# Meeting a Greasy, Acidic Surface: A Nanobody Against a DUF4783 Domain

How does a binder grip a surface that is oily and negatively charged at once? The site on this target, a DUF4783 domain-containing protein from Marinilabiliaceae, mixes aromatic and aliphatic side chains with several acidic ones, and polar groups lie between them. A binder has to cover the greasy parts without leaving the charged and polar parts unanswered.

The binder is a nanobody, numbered sequentially along the chain shown. Structures and outcomes alike are computed, not measured: every verdict on binding here is a prediction that rests on how a modelled interface scores.

Target sequence: MIFLLTPWWLLSQGVRQAPLPPQVVEAVRKGDVTRLTPYLNDKIELVLPGESGIFSKEQAHFILKNFFADNKVSSFQVLHYGTRQSATFAIGEYKCINEHYRIYFLVKTGKENRPLIHQIRIEKQE

Starting nanobody: QVQLQESGGGLVQAGGSLRLSCAASGTIVSSMYMGWYRQAPGKERELVAGISNRGSPVYADSVKSRFTISRDNAKNTVYLQMNSLKPEDTAVYYCAAFYLRGYSEDYWGQGTQVTVSS

This is the structural model for those sequences.
């Protein structure tokens, strides 16, 4: 029974589905859309208060820069994630001084196992 | 049928100024996200400045305080005032527009060259 002697922490780390890339989390924590942009799919669905649609990466940069400029971040943390095959659904809490948002991410593994964001949804929390 | 026409590019000495114009037809500029993007040889296209129909203007960090984007609704035109130009600002500058509720459709001008000599 060799498996009974294997530390459980090795088994729990063996095959792990990645949540959001750490670089995405850090970019959101800093409100830094330039560092977020390499993780955006070429066409990305954005659902924000006041606007929604499918946008190019360049236009998503503009829209997200507006959002971060209008809603300066005080903290961001991932609350939950789930994975199926090559897709990750993630939920984060985005706090400003006077507002709280939930940000939902749909991340799919693209070419060469690169994670790319296909959808960002931002919802105001009361 | 949205068409965008840039003008105002050219050659300028470092420290100089240029004003780019983007005249729009087939839309009302106050109803769109309007932005200036630039692309230098061998580099990816980057957002320089943007003005939305509702929000404050936004700027790339590298141009903040030197560039000003503005909108003239009567002339259906968006401007980029570029002051204190540096050789690093040399690029083709593109005007771009899209609707807030659009589905991936974006409109681009043909581009105007800005060259800043030292």
């Amino acid at each position: 029974m060799i498996f009974l002697l294997t530390p459980w922490w090795l088994l729990s780390q063996g095959v792990r589905q990645a949540p959001l890339p750490p670089q995405v989390v850090e970019a959101v924590r800093k409100g830094d859309v330039t560092r977020l942009t390499p993780y955006l799919n070429d066409k990305i669905e954005l659902v924000l208060p006041g606007e929604s649609g499918i946008f190019s990466k360049e236009q998503a940069h503009f829209i997200l820069k507006n959002f971060f400029a209008d809603n300066k971040v005080s903290s961001f943390q991932v609350l939950h994630y789930g994975t199926r095959q090559s897709a990750t659904f993630a939920i984060g809490e985005y706090k400003c001084i006077n507002e709280h948002y939930r940000i939902y991410f749909l991340v799919k593994t693209g070419k060469e196992n690169r994670p790319l964001i296909h959808q960002i949804r931002i919802e105001k929390q009361e | 049928q949205v068409q965008l026409q840039e003008s105002g590019g050219g050659l300028v000495q470092a420290g100089g100024s240029l004003r780019l114009s983007c005249a729009a037809s087939g839309t009302i500029v106050s109803s769109m996200y309007m932005g200036w993007y630039r692309q230098a040889p061998g580099k990816e296209r980057e957002l320089v400045a943007g003005i939305s129909n509702r929000g404050s203007p936004v700027y790339a960090d590298s141009v903040k305080s030197r560039f000003t984007i503005s909108r003239d609704n009567a002339k259906n035109t968006v401007y980029l005032q570029m002051n204190s130009l540096k050789p690093e600002d040399t690029a083709v500058y593109y005007c771009a527009a899209f609707y807030l509720r659009g589905y991936s459709e974006d409109y681009w001008g043909q581009g105007t060259q800005v060259t800043v000599s030292s």

## The starting surface: CDR2 and CDR3 over the helix

What does the starting design already do? In its model, the binder's F98, in CDR3, packs against the target's F55, Q59, F62 and I63. The binder's V58, in CDR2, covers F62, K65 and N66 of the target. Charge is answered by two binder arginines: R45 pairs with the target's E58, and R54 with its E51. Binder residues Y33, Y37, L47, Y103, S104, D106 and W108 add further contacts.

Step 1. What happens when two hydrophobic side chains shrink together, V to A at position 58 in CDR2 and F to L at position 98 in CDR3?

Result: the pair is predicted to bind worse, and the starting design remains the best design so far. V58 had covered the target's F62, K65 and N66, while F98 had packed on F55, Q59, F62 and I63. The variant's own pose is not reliable enough to read new contacts. Lost hydrophobic bulk is a plausible reason, but the two substitutions cannot be separated.

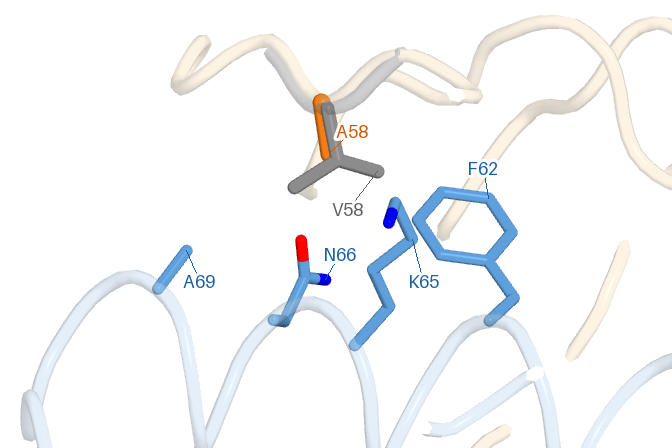
V58A laid onto the earlier design's pose, near target residues F62, K65, N66 and A69, with the old side chain gray, the new one orange and the target's residues blue. Here and below, any dashes link polar atoms that lie close in one sampled model; some don't hold up in repeat predictions, and the text doesn't count them.

Step 2. What if only position 98 changes, F to N, putting a polar amide where an aromatic ring was?

Result: this single substitution is also computed to be unfavorable, so nothing is carried forward. F98 had packed on the target's F55, Q59, F62 and I63, and no trustworthy placement exists for N98. Because nothing else changes, the loss belongs to this position. The likely reason is that a small polar side chain is a poor substitute for a ring among greasy neighbors.

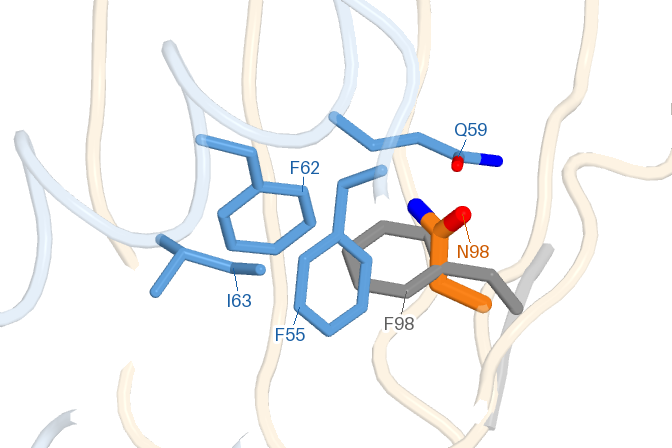
F98N laid onto the earlier design's pose, near target residues F55, Q59, F62 and I63.

## The CDR3 tip beside the target's strand

Step 3. G102, in CDR3, has no side chain to offer. What does G to Y at position 102 do?

Result: the modelled interface improves greatly, and G102Y becomes part of the best design so far. The glycine only grazed the target's S52, G53, I54 and F55. Y102 packs on S52, G53 and I54 and forms a hydrogen bond to E45. The gain probably reflects a side chain that supplies both an aromatic surface and a polar hydroxyl.

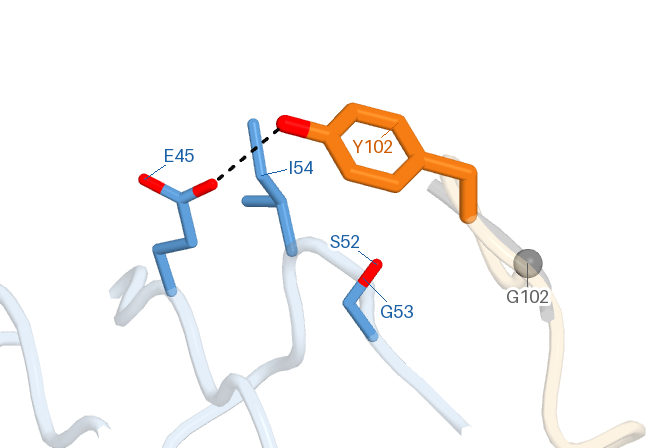
G102Y, near target residues E45, S52, G53 and I54.

## Between CDR2 and the middle of CDR3

Step 4. With Y102 in place, how does the design respond to V to T at position 58 and F to L at position 98?

Result: it is expected to be a far weaker binder, and both substitutions are dropped. V58 had packed on the target's F62, K65 and N66, and F98 on Q59, F62 and I63. The new contacts cannot be read with confidence. Threonine is more polar than valine and leucine lacks a ring, so either could contribute; the pair does not say which does.

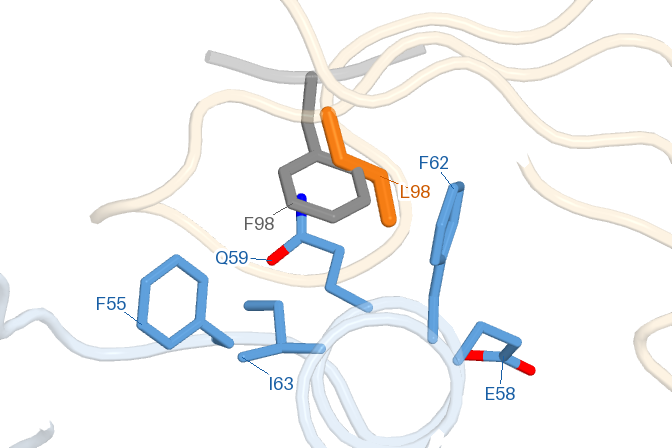
F98L laid onto the earlier design's pose, near target residues F55, E58, Q59, F62 and I63.

Step 5. What if side chains grow instead, G to R at position 50 in CDR2 and F to W at position 98?

Result: binding is predicted to be far worse, and the best design so far is unchanged. The binder's G50 had only skimmed the target's F62, whereas F98 had packed on Q59, F62 and I63. The variant has no dependable pose. Both new side chains are larger, so crowding is a reasonable suspicion, though its source stays open.

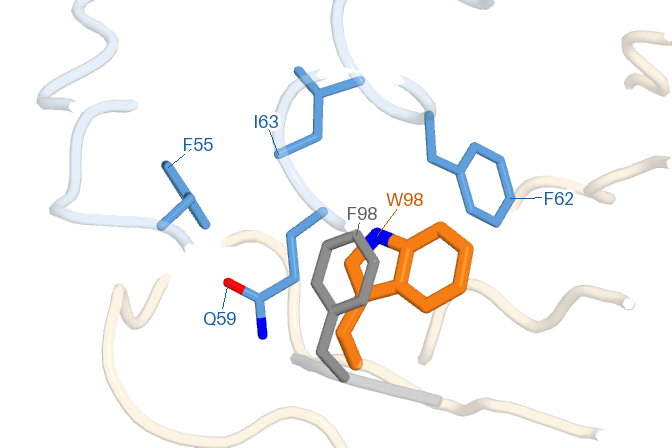
F98W laid onto the earlier design's pose, near target residues F55, Q59, F62 and I63.

Step 6. Are smaller changes tolerated here, G to S at position 50 and L to V at position 100 in CDR3?

Result: the modelled interface deteriorates sharply, and neither substitution is kept. The binder's G50 had made slight contact with the target's F62, and L100 had packed on E51, F55 and I63. With no reliable new pose, the contacts do not show which change does the harm.

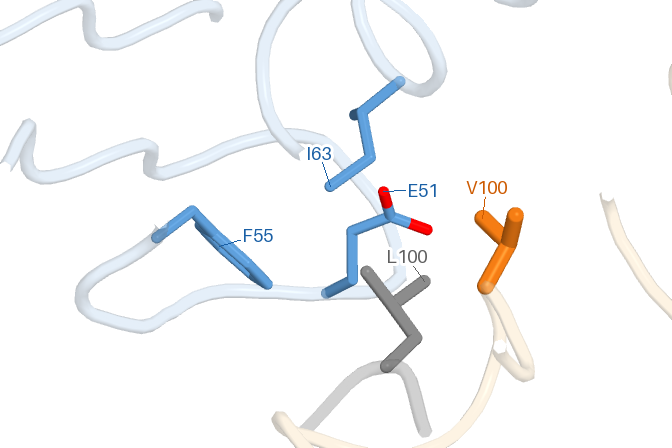
L100V, near target residues E51, F55 and I63.

## The acidic corner of CDR3

Step 7. What follows from G to S at position 50 together with D to F at position 106, near the end of CDR3?

Result: the double variant is computed to be unfavorable, and the best design so far stands. D106 had hydrogen-bonded to the target's S56 and Q59, despite lying close to the like-charged E58. F106 packs on E58 and Q59 but makes neither hydrogen bond. S50 gains packing on F62 and a hydrogen bond to N66, yet the binder's V58 loses its packing on F62. The lost polar contacts at position 106 may outweigh the gains, but S50 could share the blame.

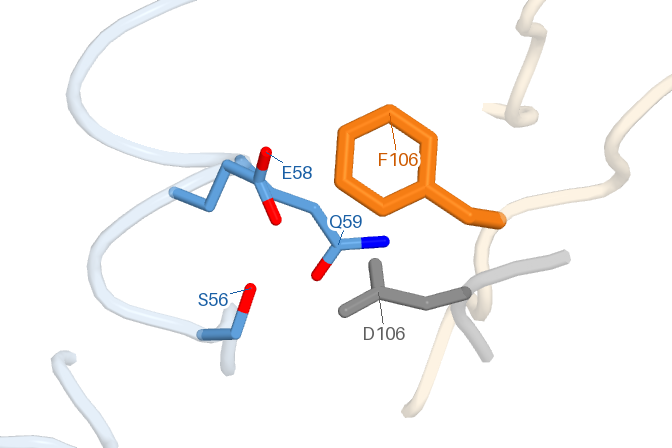
D106F, near target residues S56, E58 and Q59.

Step 8. How do two tyrosines in CDR3 matter, judged by Y to Q at position 99 and Y to L at position 103?

Result: the variant is expected to be a much weaker binder, and both tyrosines stay. Y99 had only brushed the target's F55, while Y103 had packed on I54. The new arrangement is uncertain. Two aromatic rings vanish at once, which may matter, but these modest contacts do not fully explain so large a drop.

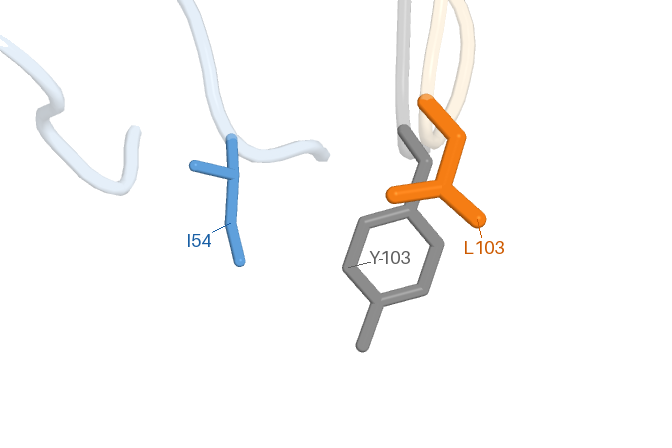
Y103L, near target residue I54.

Step 9. What if position 51 in CDR2 goes from I to Y, while position 106 goes from D to E and keeps its negative charge?

Result: this pair is predicted to bind better, and both substitutions enter the best design so far. Residue 51 makes only marginal contact with the target's F62 before and after. E106 keeps its packing on Q59 and its hydrogen bond to S56, but loses the one to Q59, and still sits near E58. The listed contacts do not account for the gain.

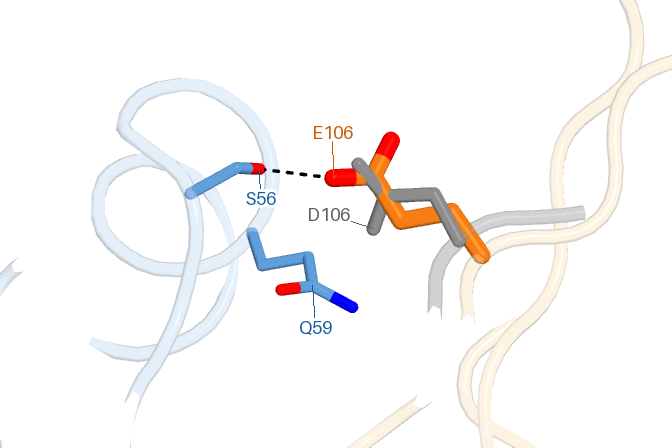
D106E, near target residues S56 and Q59.

Step 10. What happens to this corner with S to L at position 104 and E to N at position 106?

Result: the modelled interface becomes far worse, so S104 and E106 remain. S104 had packed on the target's F55 and hydrogen-bonded to Q59; E106 had hydrogen-bonded to S56 and packed on Q59. The replacements have no confident placement. Leucine's side chain cannot hydrogen-bond, which may contribute, but the pair hides each share.

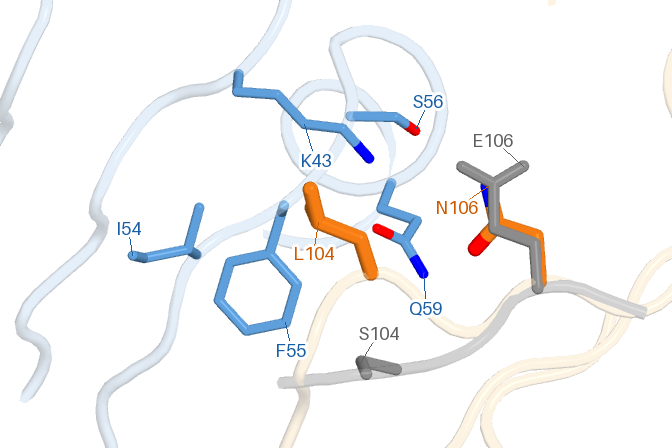
S104L and E106N laid onto the earlier design's pose, near target residues K43, I54, F55, S56 and Q59.

## The aromatic anchors and their neighbors

Step 11. Can F98 take a hydroxyl, F to Y, alongside R to P at position 101 in CDR3?

Result: the combination is computed to be highly unfavorable, and it is not adopted. F98 had packed on the target's Q59, F62 and I63; R101 had made only light contact with S52, G53 and F55. The variant's pose is unclear. Proline restricts the backbone, a possible cause, but the added hydroxyl cannot be excluded.

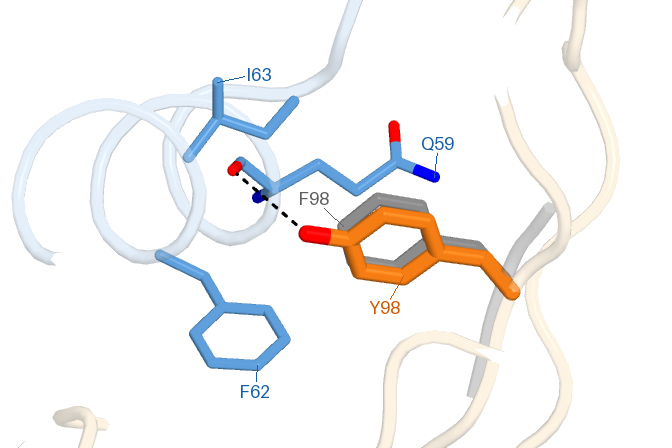
F98Y, near target residues Q59, F62 and I63.

Step 12. What do G to E at position 35 in CDR1 and Y to N at position 102 do together?

Result: binding is predicted to be far worse, and Y102 stays. It had packed on the target's S52, G53 and I54 and hydrogen-bonded to E45, with a backbone-to-backbone hydrogen bond to I54. G35 had barely met F62. Asparagine lacks the tyrosine's ring, a likely loss, though the new charge at position 35 may also hurt.

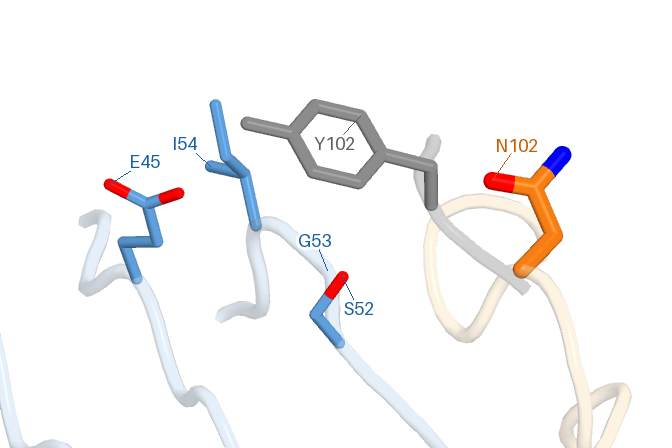
Y102N laid onto the earlier design's pose, near target residues E45, S52, G53 and I54.

Step 13. What if position 102 keeps its ring but loses its hydroxyl, Y to F, with S to A at position 52 in CDR2?

Result: the variant is expected to be a far weaker binder, and the best design so far holds. Y102 had made the contacts described in the previous step, while the binder's S52 only touched the edges of the target's F62 and N66. No new contacts can be trusted. Phenylalanine cannot replace the hydroxyl's hydrogen bond to E45, a plausible reason that S52A leaves unproven.

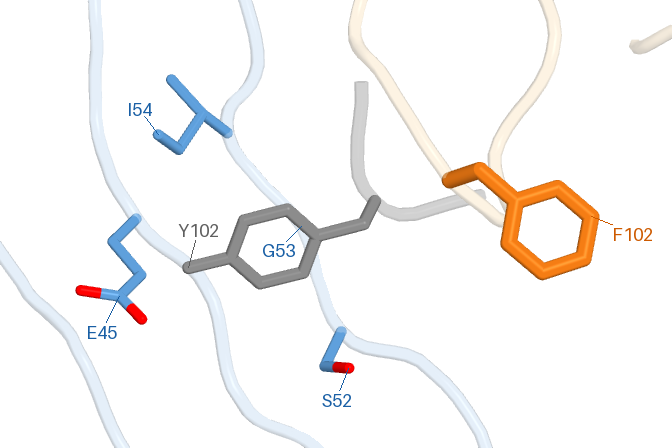
Y102F, near target residues E45, S52, G53 and I54.

## The core behind the loops

Step 14. What changes when position 51 returns from Y to I and position 100 goes from L to V?

Result: the modelled interface improves, and both substitutions are carried forward. V100 packs on the same target residues as L100 did: E51, F55 and I63. I51, like Y51, makes only fringe contact with F62. Elsewhere, the binder's Y33 gains a hydrogen bond to E51 and R45 a salt bridge with E58, while Y37 loses its contacts with E58 and D61 its salt bridge with K65. Better-met acidic charge may help, but the pair shares the credit.

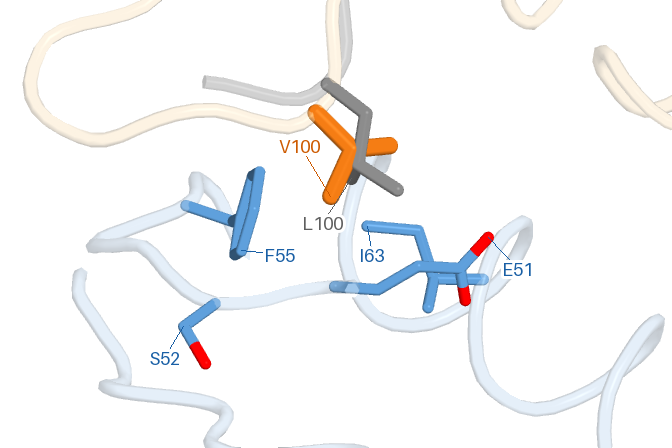
L100V, near target residues E51, S52, F55 and I63.

Step 15. What about M to V at position 34 in CDR1 and R to G at position 101 in CDR3?

Result: the double variant is computed to be favorable, and it becomes the best design so far. Residue 34 stays at the margin of the target's F62. Residue 101 still lies lightly against S52, G53 and F55, now also reaching I54. Such small shifts do not explain the improvement.

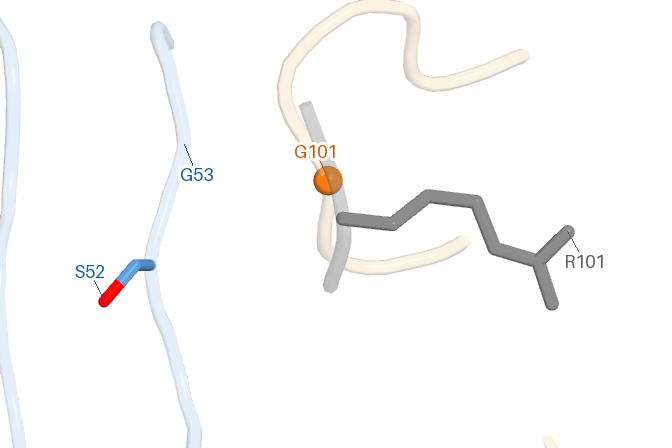
R101G, near target residues S52 and G53.

## The outer edges of CDR3 and CDR2

Step 16. What do Y to D at position 103 and E to I at position 105 do in CDR3?

Result: predicted binding is about the same, so the best design so far is retained without them. Neither original side chain had a steady target contact. D103 has none either, and I105 only grazes the target's Q59. The binder's G101 gains a backbone-to-backbone hydrogen bond with I54, with no clear benefit overall.

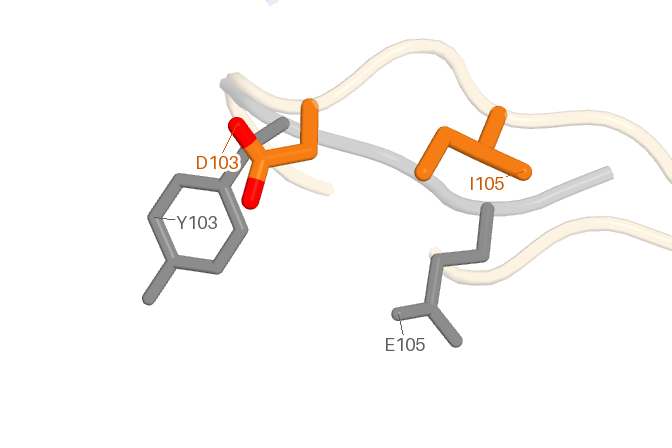
E105I and Y103D, with no target residue close enough to be drawn.

Step 17. In CDR2, what follows from S to R at position 56 and V to L at position 58?

Result: the pair is predicted to bind worse, and neither substitution is kept. S56 had hydrogen-bonded to the target's D70 and, through its backbone, to N66. R56 instead packs on A69 and D70 and forms a salt bridge with D70, but the binder's R54 loses its salt bridges with E51 and D70. L58 packs on the same F62, K65 and N66 as V58. One new charge pairing may not repay the two lost.

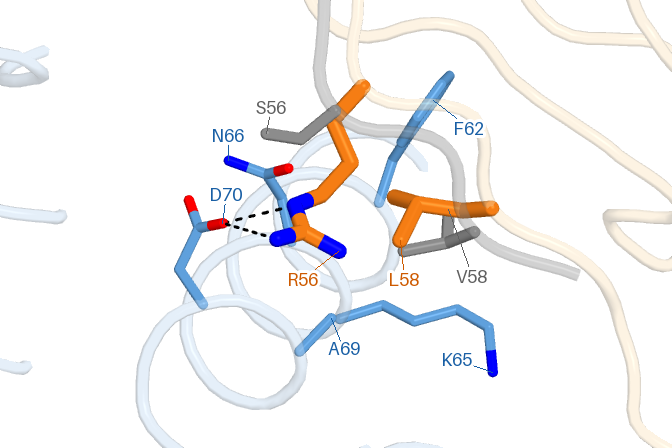
V58L and S56R, near target residues F62, K65, N66, A69 and D70.

The overall best is therefore the design from step 15. It carries M34V, L100V, R101G, G102Y and D106E, and its modelled interface is far better than the starting one.

Final nanobody: QVQLQESGGGLVQAGGSLRLSCAASGTIVSSMYVGWYRQAPGKERELVAGISNRGSPVYADSVKSRFTISRDNAKNTVYLQMNSLKPEDTAVYYCAAFYVGYYSEEYWGQGTQVTVSS

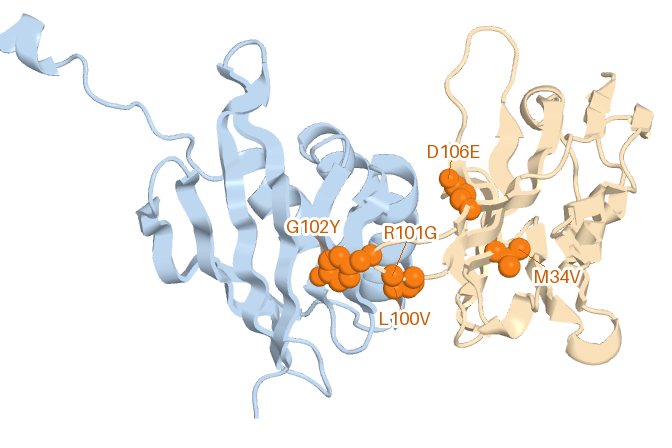
The whole final complex, with the target pale blue, the binder pale orange and the side chains that differ from the start shown as orange spheres.

## What this target wants from a binder

Which positions carry the interface? The predictions favor phenylalanine at binder position 98, against the target's F55, Q59, F62 and I63. Asparagine fares worse there on its own; leucine, tryptophan and tyrosine fare worse only in combinations. Valine at position 58 suits F62, K65 and N66, though every alternative there was tested with a partner. Tyrosine at position 102 has the clearest support: it packs on S52, G53 and I54, hydrogen-bonds to E45, and gives a large gain by itself.

What should meet the charge? In the final model, R45 pairs with E58, and R54 with E51 and D70, so positive side chains suit these spots. E106 hydrogen-bonds to Q59 despite nearby E58, and a polar, acidic side chain looks preferable there, with the doubt that paired substitutions leave.

What is best avoided? The predictions caution against polar replacements at position 98, and less firmly against altering G50 or crowding R54 with another arginine. Valine at position 100 is acceptable in the final setting, though it also appears in a failed pair. Positions 103 and 105 seem more forgiving in the later design, but offer little to gain.